User: What surface does this nanobody cover on its target, the phage tail assembly chaperone TAC from the Terrabacteria group?

Target: MINDIRPKTITINLDRERHLKFDLNAFAELEEIYGDFETAMNEMTKGSIKAVRAILWAGLVHEDDSLTIKQVGSMTDMSNISYVVETISKAISEAMPKVDEKNA

Starting nanobody: QVQLVESGGGLVQAGGSLRLSCAASGRTPSIFMMGWFRQAQGKEREFVATISLFLGPTYYTNSVKGRFTISRDDATNTVYLQMNSLKPEDTAIYYCAAANYVDSDRAHDEDFYEYWGQGTQVTVSS

Predicted starting complex, target first:
């Protein structure tokens, strides 16, 4: 049985409309920076702005591999960071493996 | 598997204070909001307060503003509800709830929250 298990993209409006996707490549990039994905998430929930930039970048690189973390950071500021984190959290929620009793 | 365990409920006289605690156990890297709902006997469960775990924005229902304070302990994945100036109308079962993403427009919506505790009874006598 072949199931379409493509991760869904989530629209994020930055310098222009962009699309977040947290596939295995995104997780691999975060693993290189933080050692594992859980550490990156913990840094973000502790309020690390560096973690927000890195996670946002990792979710955008599938669509634009020329982006740097600094360029991504220049697309955000303290006036939109709540929106950015909210949108990132939704995209990550869609990408996380689910042990969901509703589907059992 | 995220499990939420409430504690700190009990009986208190009107005007008194209680502090509720909610501890999240298990692997919790996907919890982004934690908060409290309450259900009085014979009533629908209602929103009380919630906190975003990124930079800590807090949200309160109007009837508790100025009396209740939600806070978190980063080290232990524990959220607290400090309840001051308690009234008999605050009598209810208080439930801890947690969401796996941030949506500020849905902070009051119980269907937004994926994980729930068993509840702890708060009784305020006159």
């Amino acid at each position: 049985m072949i199931n379409d298990i493509r991760p869904k993209t989530i629209t994020i409006n930055l310098d222009r409309e962009r699309h977040l996707k947290f596939d295995l490549n995104a997780f691999a990039e975060l693993e290189e920076i933080y050692g594992d994905f859980e550490t990156a998430m913990n840094e973000m929930t502790k309020g690390s702005i560096k973690a927000v930039r890195a996670i946002l970048w990792a979710g955008l690189v599938h669509e634009d591999d020329s982006l740097t973390i600094k360029q991504v950071g220049s697309m955000t500021d303290m006036s939109n960071i709540s929106y950015v984190v909210e949108t990132i959290s939704k995209a990550i929620s869609e990408a996380m493996p689910k042990v969901d009793e509703k589907n059992a | 598997q995220v499990q939420l365990v409430e504690s700190g409920g009990g009986l208190v006289q009107a005007g008194g204070s209680l502090r509720l605690s909610c501890a999240a156990s298990g692997r919790t890297p996907s919890i982004f909001m934690m908060g409290w709902f309450r259900q009085a006997q014979g009533k629908e469960r209602e929103f009380v307060a919630t906190i975003s775990l990124f930079l800590g924005p807090t949200y309160y229902t109007n009837s508790v503003k100025g009396r209740f304070t939600i806070s978190r302990d980063d080290a232990t994945n524990t959220v607290y509800l400090q309840m001051n100036s308690l009234k008999p109308e605050d009598t209810a079962i208080y439930y801890c709830a947690a969401a796996n993403y941030v949506d500020s427009d849905r902070a009051h919506d119980e269907d937004f929250y994926e994980y729930w505790g068993q509840g702890t009874q708060v009784t305020v006598s006159s």

Reply: It covers two mostly helical stretches of the target, roughly E38 to V52 and I81 to S93, which mix hydrophobic and charged side chains. Every structure and binding outcome here is a computational prediction, with nothing measured. Numbering runs sequentially along each chain rather than by an antibody scheme.

User: Each candidate modifies the best binder so far, the parent. Is P29S with S30F an upgrade?

Reply: Yes, a predicted upgrade, and it becomes the parent. In CDR1, S30 has no steady contact, whereas F30 lies against target F37, E38, M41, I92 and M96. Binder S29 keeps proline's contact with target E38 and adds a hydrogen bond to N42. Covering a largely hydrophobic patch with a ring plausibly helps, though the two changes share the credit.

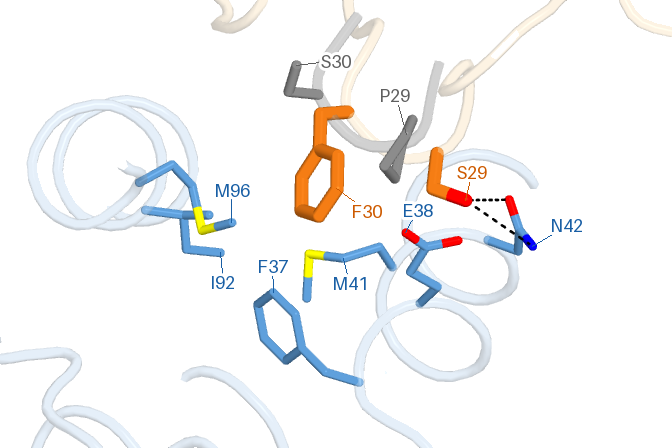
S30F and P29S near target F37, E38, M41, N42, I92 and M96, with old side chains gray, new ones orange and target residues blue. Each close-up shows one of several predicted models, with close polar atoms joined by dashes; a bond that most other predictions lack is treated as absent in the text.

User: What do F54Q and Y101I do to the strength of the complex?

Reply: They are predicted to weaken it, so the parent stays. F54 in CDR2 nestles among target M44, G47, V52, I81 and V85, of which glutamine keeps only M44 and V85. In CDR3, I101 meets target S89, K90 and S93 just as tyrosine does. That makes the polar glutamine in a greasy pocket the likelier cause.

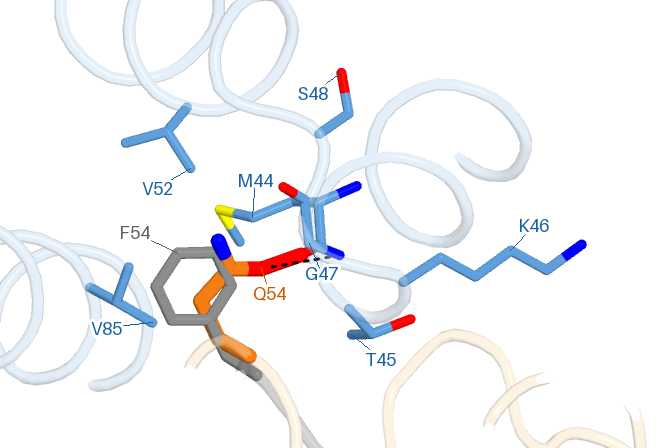
F54Q beside target M44, G47, V52 and V85.

User: Is the M33A, L53F variant a weaker or stronger partner for the target?

Reply: Apparently neither, as modelled, and the parent stands. In CDR2, L53 only grazes target T45, while F53 rests against it. Binder position 33 in CDR1 has no steady contact either way.

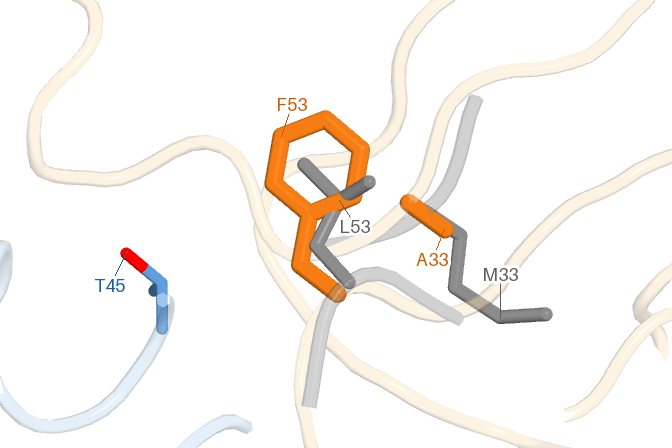
L53F and M33A with target T45.

User: Is the combination of F32R, L55T, N100L and Y101S an upgrade?

Reply: No, a large predicted downgrade, and it is dropped. In the parent, F32 leans on target M44, T45 and S89, and Y101 on S89, K90 and S93, while binder L55 and N100 make only glancing contacts. The candidate cannot be placed reliably, so its contacts are unknown. Charge beside target M44 and the loss of two rings are possible causes.

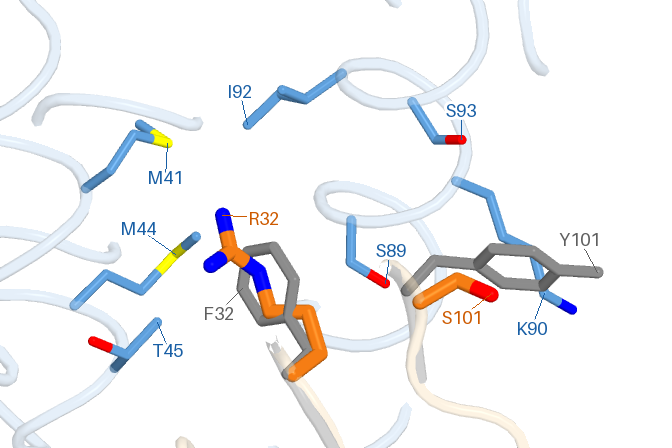
F32R and Y101S, laid onto the parent's pose, near target M44, T45, S89, K90 and S93.

User: What does pairing L53F with P57T do to the complex?

Reply: It strengthens it in the prediction, and both CDR2 changes carry forward. F53 again settles against target T45, and binder L55 now reaches target S82. Position 57 has no steady contact before or after. Since L53F brings no gain alongside M33A, the accompanying change seems to matter; removing proline may let the loop adjust.

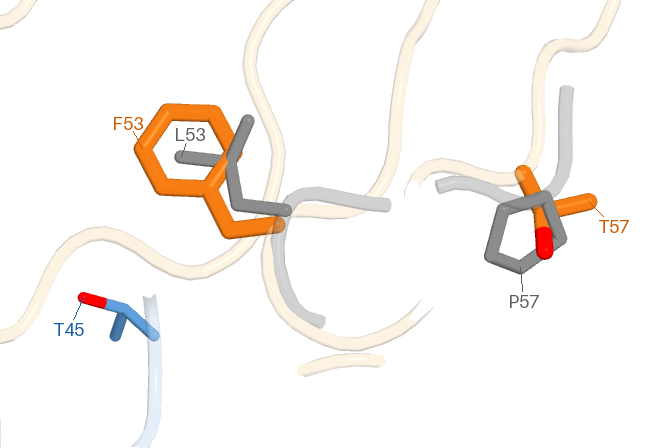
L53F and P57T with target T45.

User: Do F32M, N100R, Y101V and D109E make a weaker or stronger partner?

Reply: Stronger, the prediction suggests, and this is the new parent. Where N100 skims target S89 and S93, the longer R100 hydrogen-bonds to the backbone of P97, and binder Y115 gains target V99. M32 keeps target M44 and S89 but loses T45, V101 keeps only K90, and binder position 109 stays off the interface. CDR3's new reach onto the target loop may outweigh those losses, but no change is isolated.

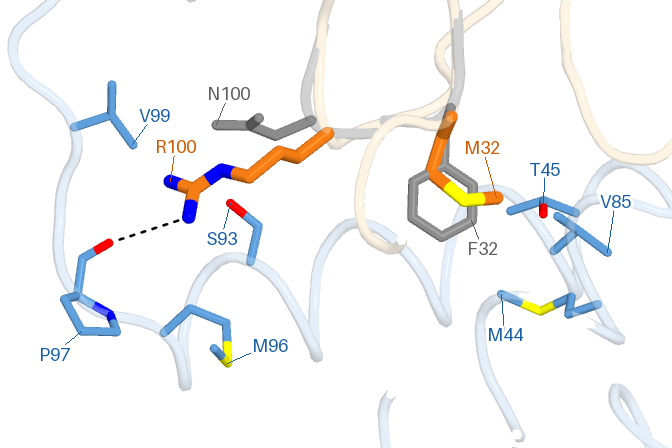
F32M and N100R near target M44, T45, S93, P97 and V99.

User: Is F53L with F54L an upgrade?

Reply: No, a steep computed downgrade, so both phenylalanines stay. L53 hardly reaches target T45. L54 touches target M44, T45 and V85 but gives up G47, V52 and I81. Leucine is hydrophobic too, so size and shape probably matter here.

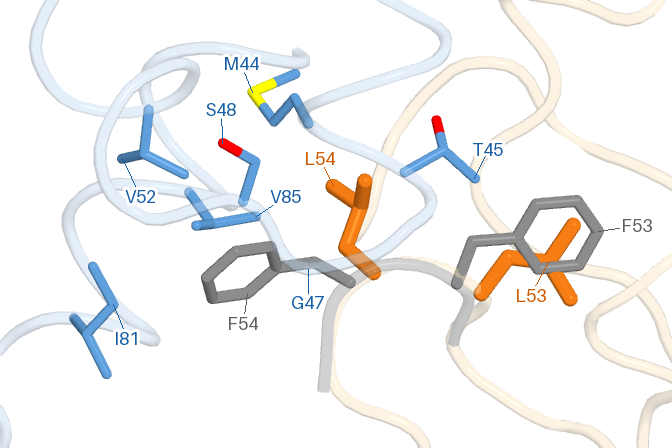
F54L and F53L beside target M44, T45, G47, V52, I81 and V85.

User: How do S52L and A107V affect the strength of the complex?

Reply: They are expected to strengthen it, and both are kept. Neither position, 52 in CDR2 or 107 in CDR3, steadily touches the target before or after. Elsewhere, binder V102 gains target V85, while binder L55 loosens from S82. The contacts don't clearly explain the gain.

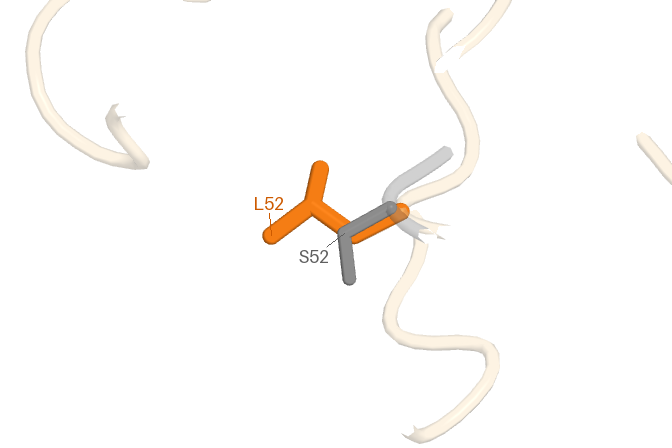
S52L, with no target residue close enough to draw.

User: Is the F53I, Y115S variant a weaker or stronger partner?

Reply: Much weaker, by prediction, and it is set aside. I53 still meets target T45, but the small S115 in CDR3 loses tyrosine's contact with target V99. Framework R72 also loses its hydrogen bond to the T45 backbone, and binder V102 leaves target V85. Either ring may help seat the wider interface.

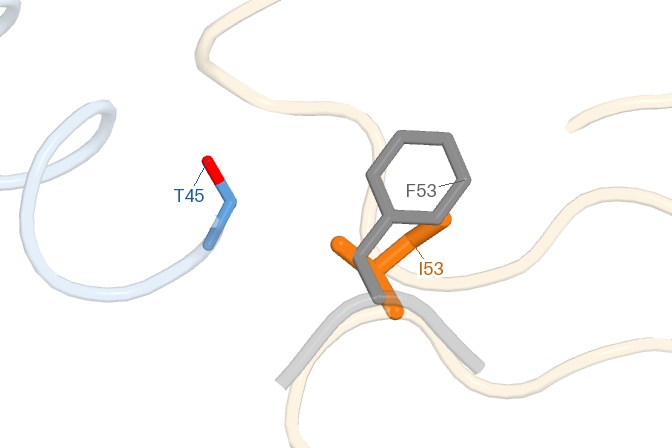
F53I beside target T45.

User: Is M32D with D103L an upgrade?

Reply: No, a severe downgrade as modelled, leaving the parent in place. Binder M32 sits against target M44 and S89, and binder D103 lies near the like-charged target E86. No dependable pose emerges for the candidate. Burying aspartate beside methionine could cost more than easing that repulsion returns.

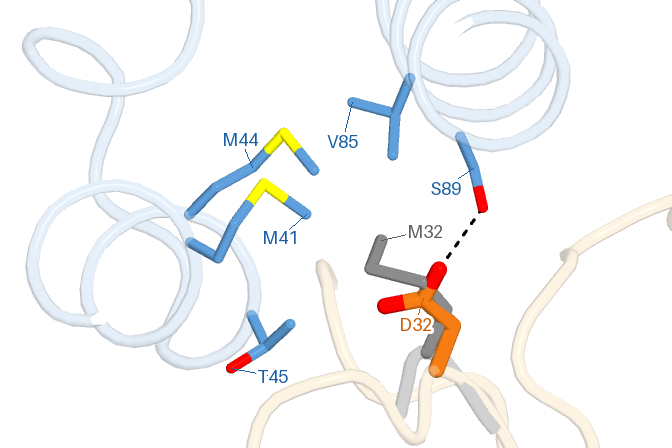
M32D near target M41, M44, T45, V85 and S89.

User: What do I31H and D103K do to the complex?

Reply: They weaken it in the prediction, and neither is kept. Binder position 31 brushes target T45 either way. K103 removes the like-charge pairing with target E86 but scarcely touches it. Binder T28 and R100 gain hydrogen bonds to target E38 and S93, respectively. However, E38 loses its salt bridge with binder R27 and its packing with S29, and binder E114 leaves target V99. Those losses may dominate.

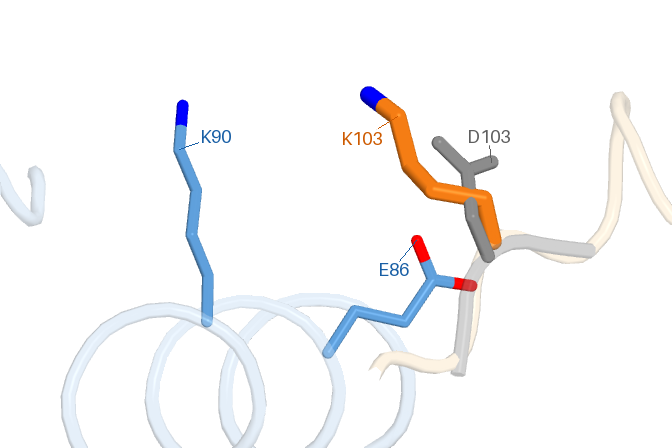
D103K near target E86 and K90.

User: Does F54H with E114W give a weaker or stronger partner?

Reply: Far weaker, it appears from the model, so the parent holds. H54 hydrogen-bonds to the backbone of target M44 and keeps G47 and V85, but loses V52 and I81. In CDR3, W114 trades target V99 for faint contact with K102 and N103. Binder R100, V102 and Y115 also lose target P97, V85 and V99, respectively, suggesting damage at both pocket and loop.

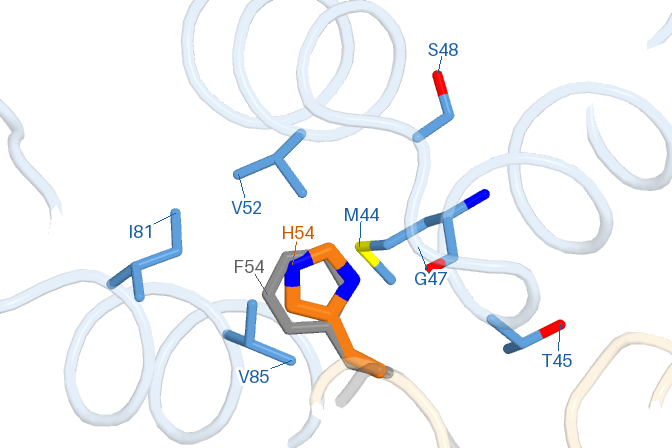
F54H among target M44, G47, V52, I81 and V85.

User: Is F30Y with V102F an upgrade?

Reply: No, a predicted downgrade, and it is discarded. Y30 keeps most of phenylalanine's patch but loses target I92. F102 retains valine's contacts and adds target S82, and binder D103 moves against target E86, but binder S104 loses its hydrogen bonds to E86. A hydroxyl on a hydrophobic patch or extra bulk in CDR3 could be responsible.

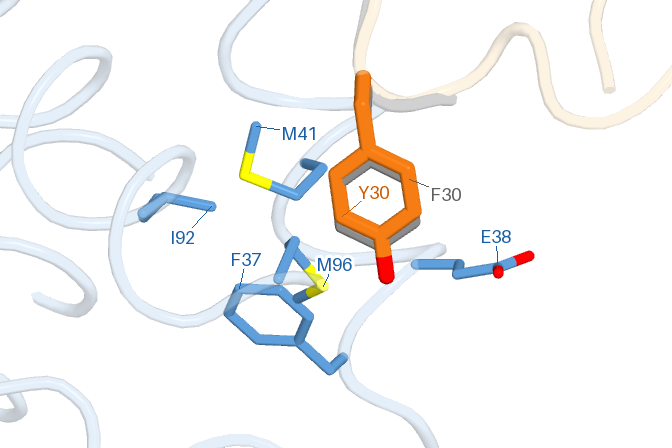
F30Y beside target F37, E38, M41, I92 and M96.

User: What does F54H do to the complex when paired with Y115F?

Reply: The pair is computed to weaken it and is not kept. H54 again bonds to the target M44 backbone while losing V52 and I81. F115 lacks tyrosine's contact with target V99, and binder E114 loses it too. Both histidine candidates fit a pocket that prefers a larger, nonpolar ring, though neither isolates that change.

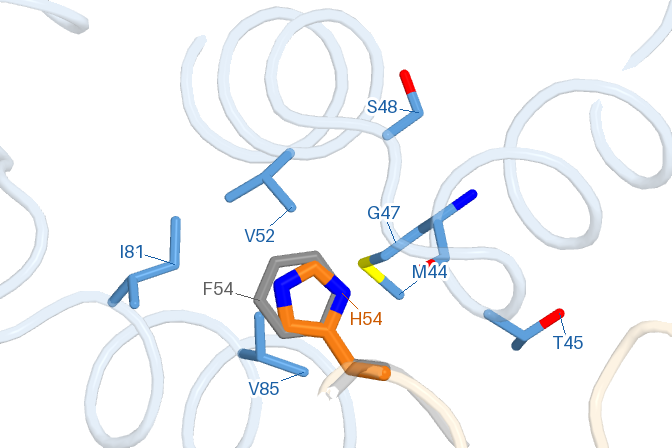
F54H with target M44, G47, V52, I81 and V85.

User: Is the F30Q, F53G variant a weaker or stronger partner?

Reply: Much weaker, the model indicates, and the parent remains. Q30 hydrogen-bonds to target E38 and touches M41, but abandons F37, I92 and M96. G53 barely reaches target T45. Binder S29 and F54 gain backbone hydrogen bonds with T45, while binder R72 loses its own and F54 slips off target M44. The new polar contacts seem a poor exchange for two rings.

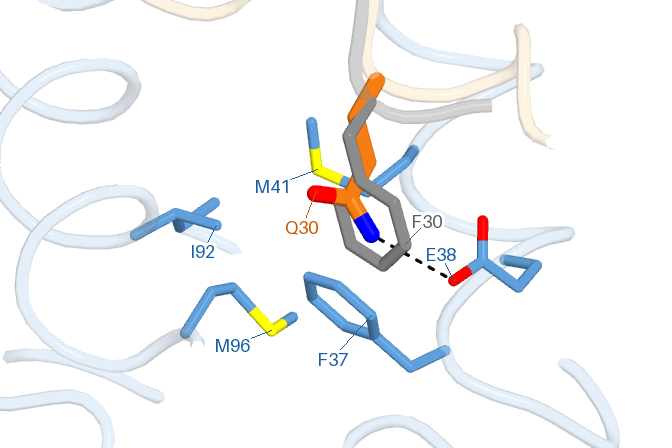
F30Q near target F37, E38, M41, I92 and M96.

User: Is R27K with L55Q an upgrade?

Reply: No, more of a predicted sidegrade, so the parent is unchanged. In CDR1, K27 preserves arginine's positive charge and salt bridge with target E38. L55 grazes target S82, and Q55 grazes S82, V85 and E86, consistent with a tolerant edge position.

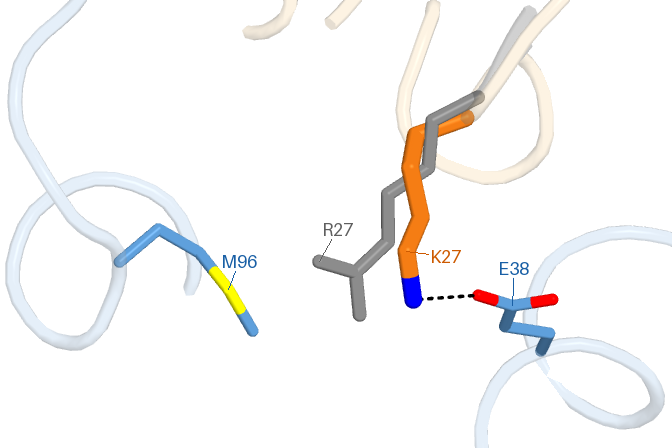
R27K near target E38 and M96.

User: What does R27K with S29Y do to the strength of the complex?

Reply: Nothing notable is predicted, and neither is adopted. Here K27 loses the salt bridge with target E38. Y29 swaps serine's hydrogen bond to E38 for contact across target F37, E38 and M41, while binder F30 loses E38 and M41. The tyrosine may simply take over surface its neighbour already covers.

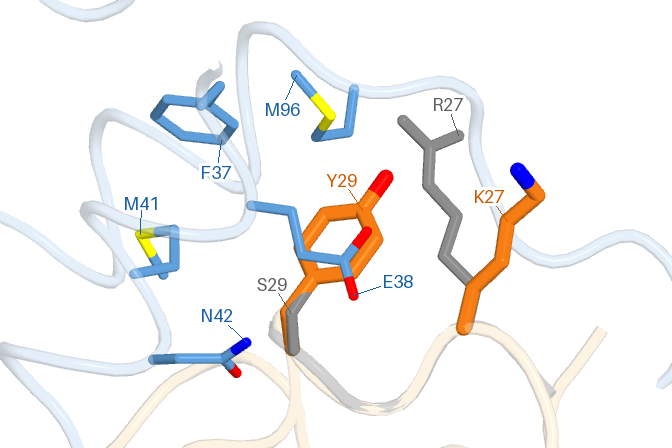
S29Y and R27K near target F37, E38, M41, N42 and M96.

User: Which design is best overall?

Reply: The one carrying P29S, S30F, F32M, S52L, L53F, P57T, N100R, Y101V, A107V and D109E. It has a confidently modelled interface and is predicted to bind far better than the starting nanobody.

Its sequence: QVQLVESGGGLVQAGGSLRLSCAASGRTSFIMMMGWFRQAQGKEREFVATILFFLGTTYYTNSVKGRFTISRDDATNTVYLQMNSLKPEDTAIYYCAAARVVDSDRVHEEDFYEYWGQGTQVTVSS

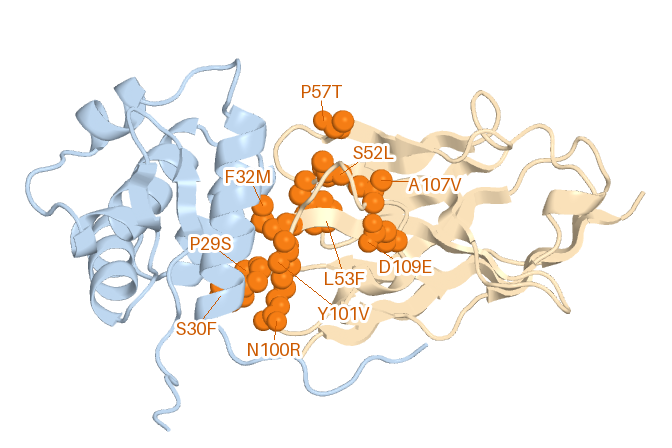
The whole final complex, with the target pale blue, the binder pale orange and side chains that differ from the start as orange spheres.

User: What does this target want from a binder?

Reply: The predictions favor phenylalanine at two hydrophobic sites: binder F30 on target F37, M41, I92 and M96, and binder F54 among target M44, G47, V52, I81 and V85. Nearby, they favor a nonpolar residue such as M32 against target M44, and F53 against target T45, whose backbone bonds to framework R72.

Around that core, the favored design places R27 and S29 at target E38, although losing that salt bridge is not always costly. Its CDR3 sets compact V101 against target K90 and V102 against V85 and E86, with S104 hydrogen-bonding to E86. The long R100 reaches the target P97 backbone, and E114 and Y115 cover target V99.

Because the changes come in groups, these preferences are inferences. The predictions argue against polar replacements at binder positions 30 and 54, smaller side chains at 53 and 54, charge at 32, and changes that pull CDR3 away from the target's P97 to V99 loop.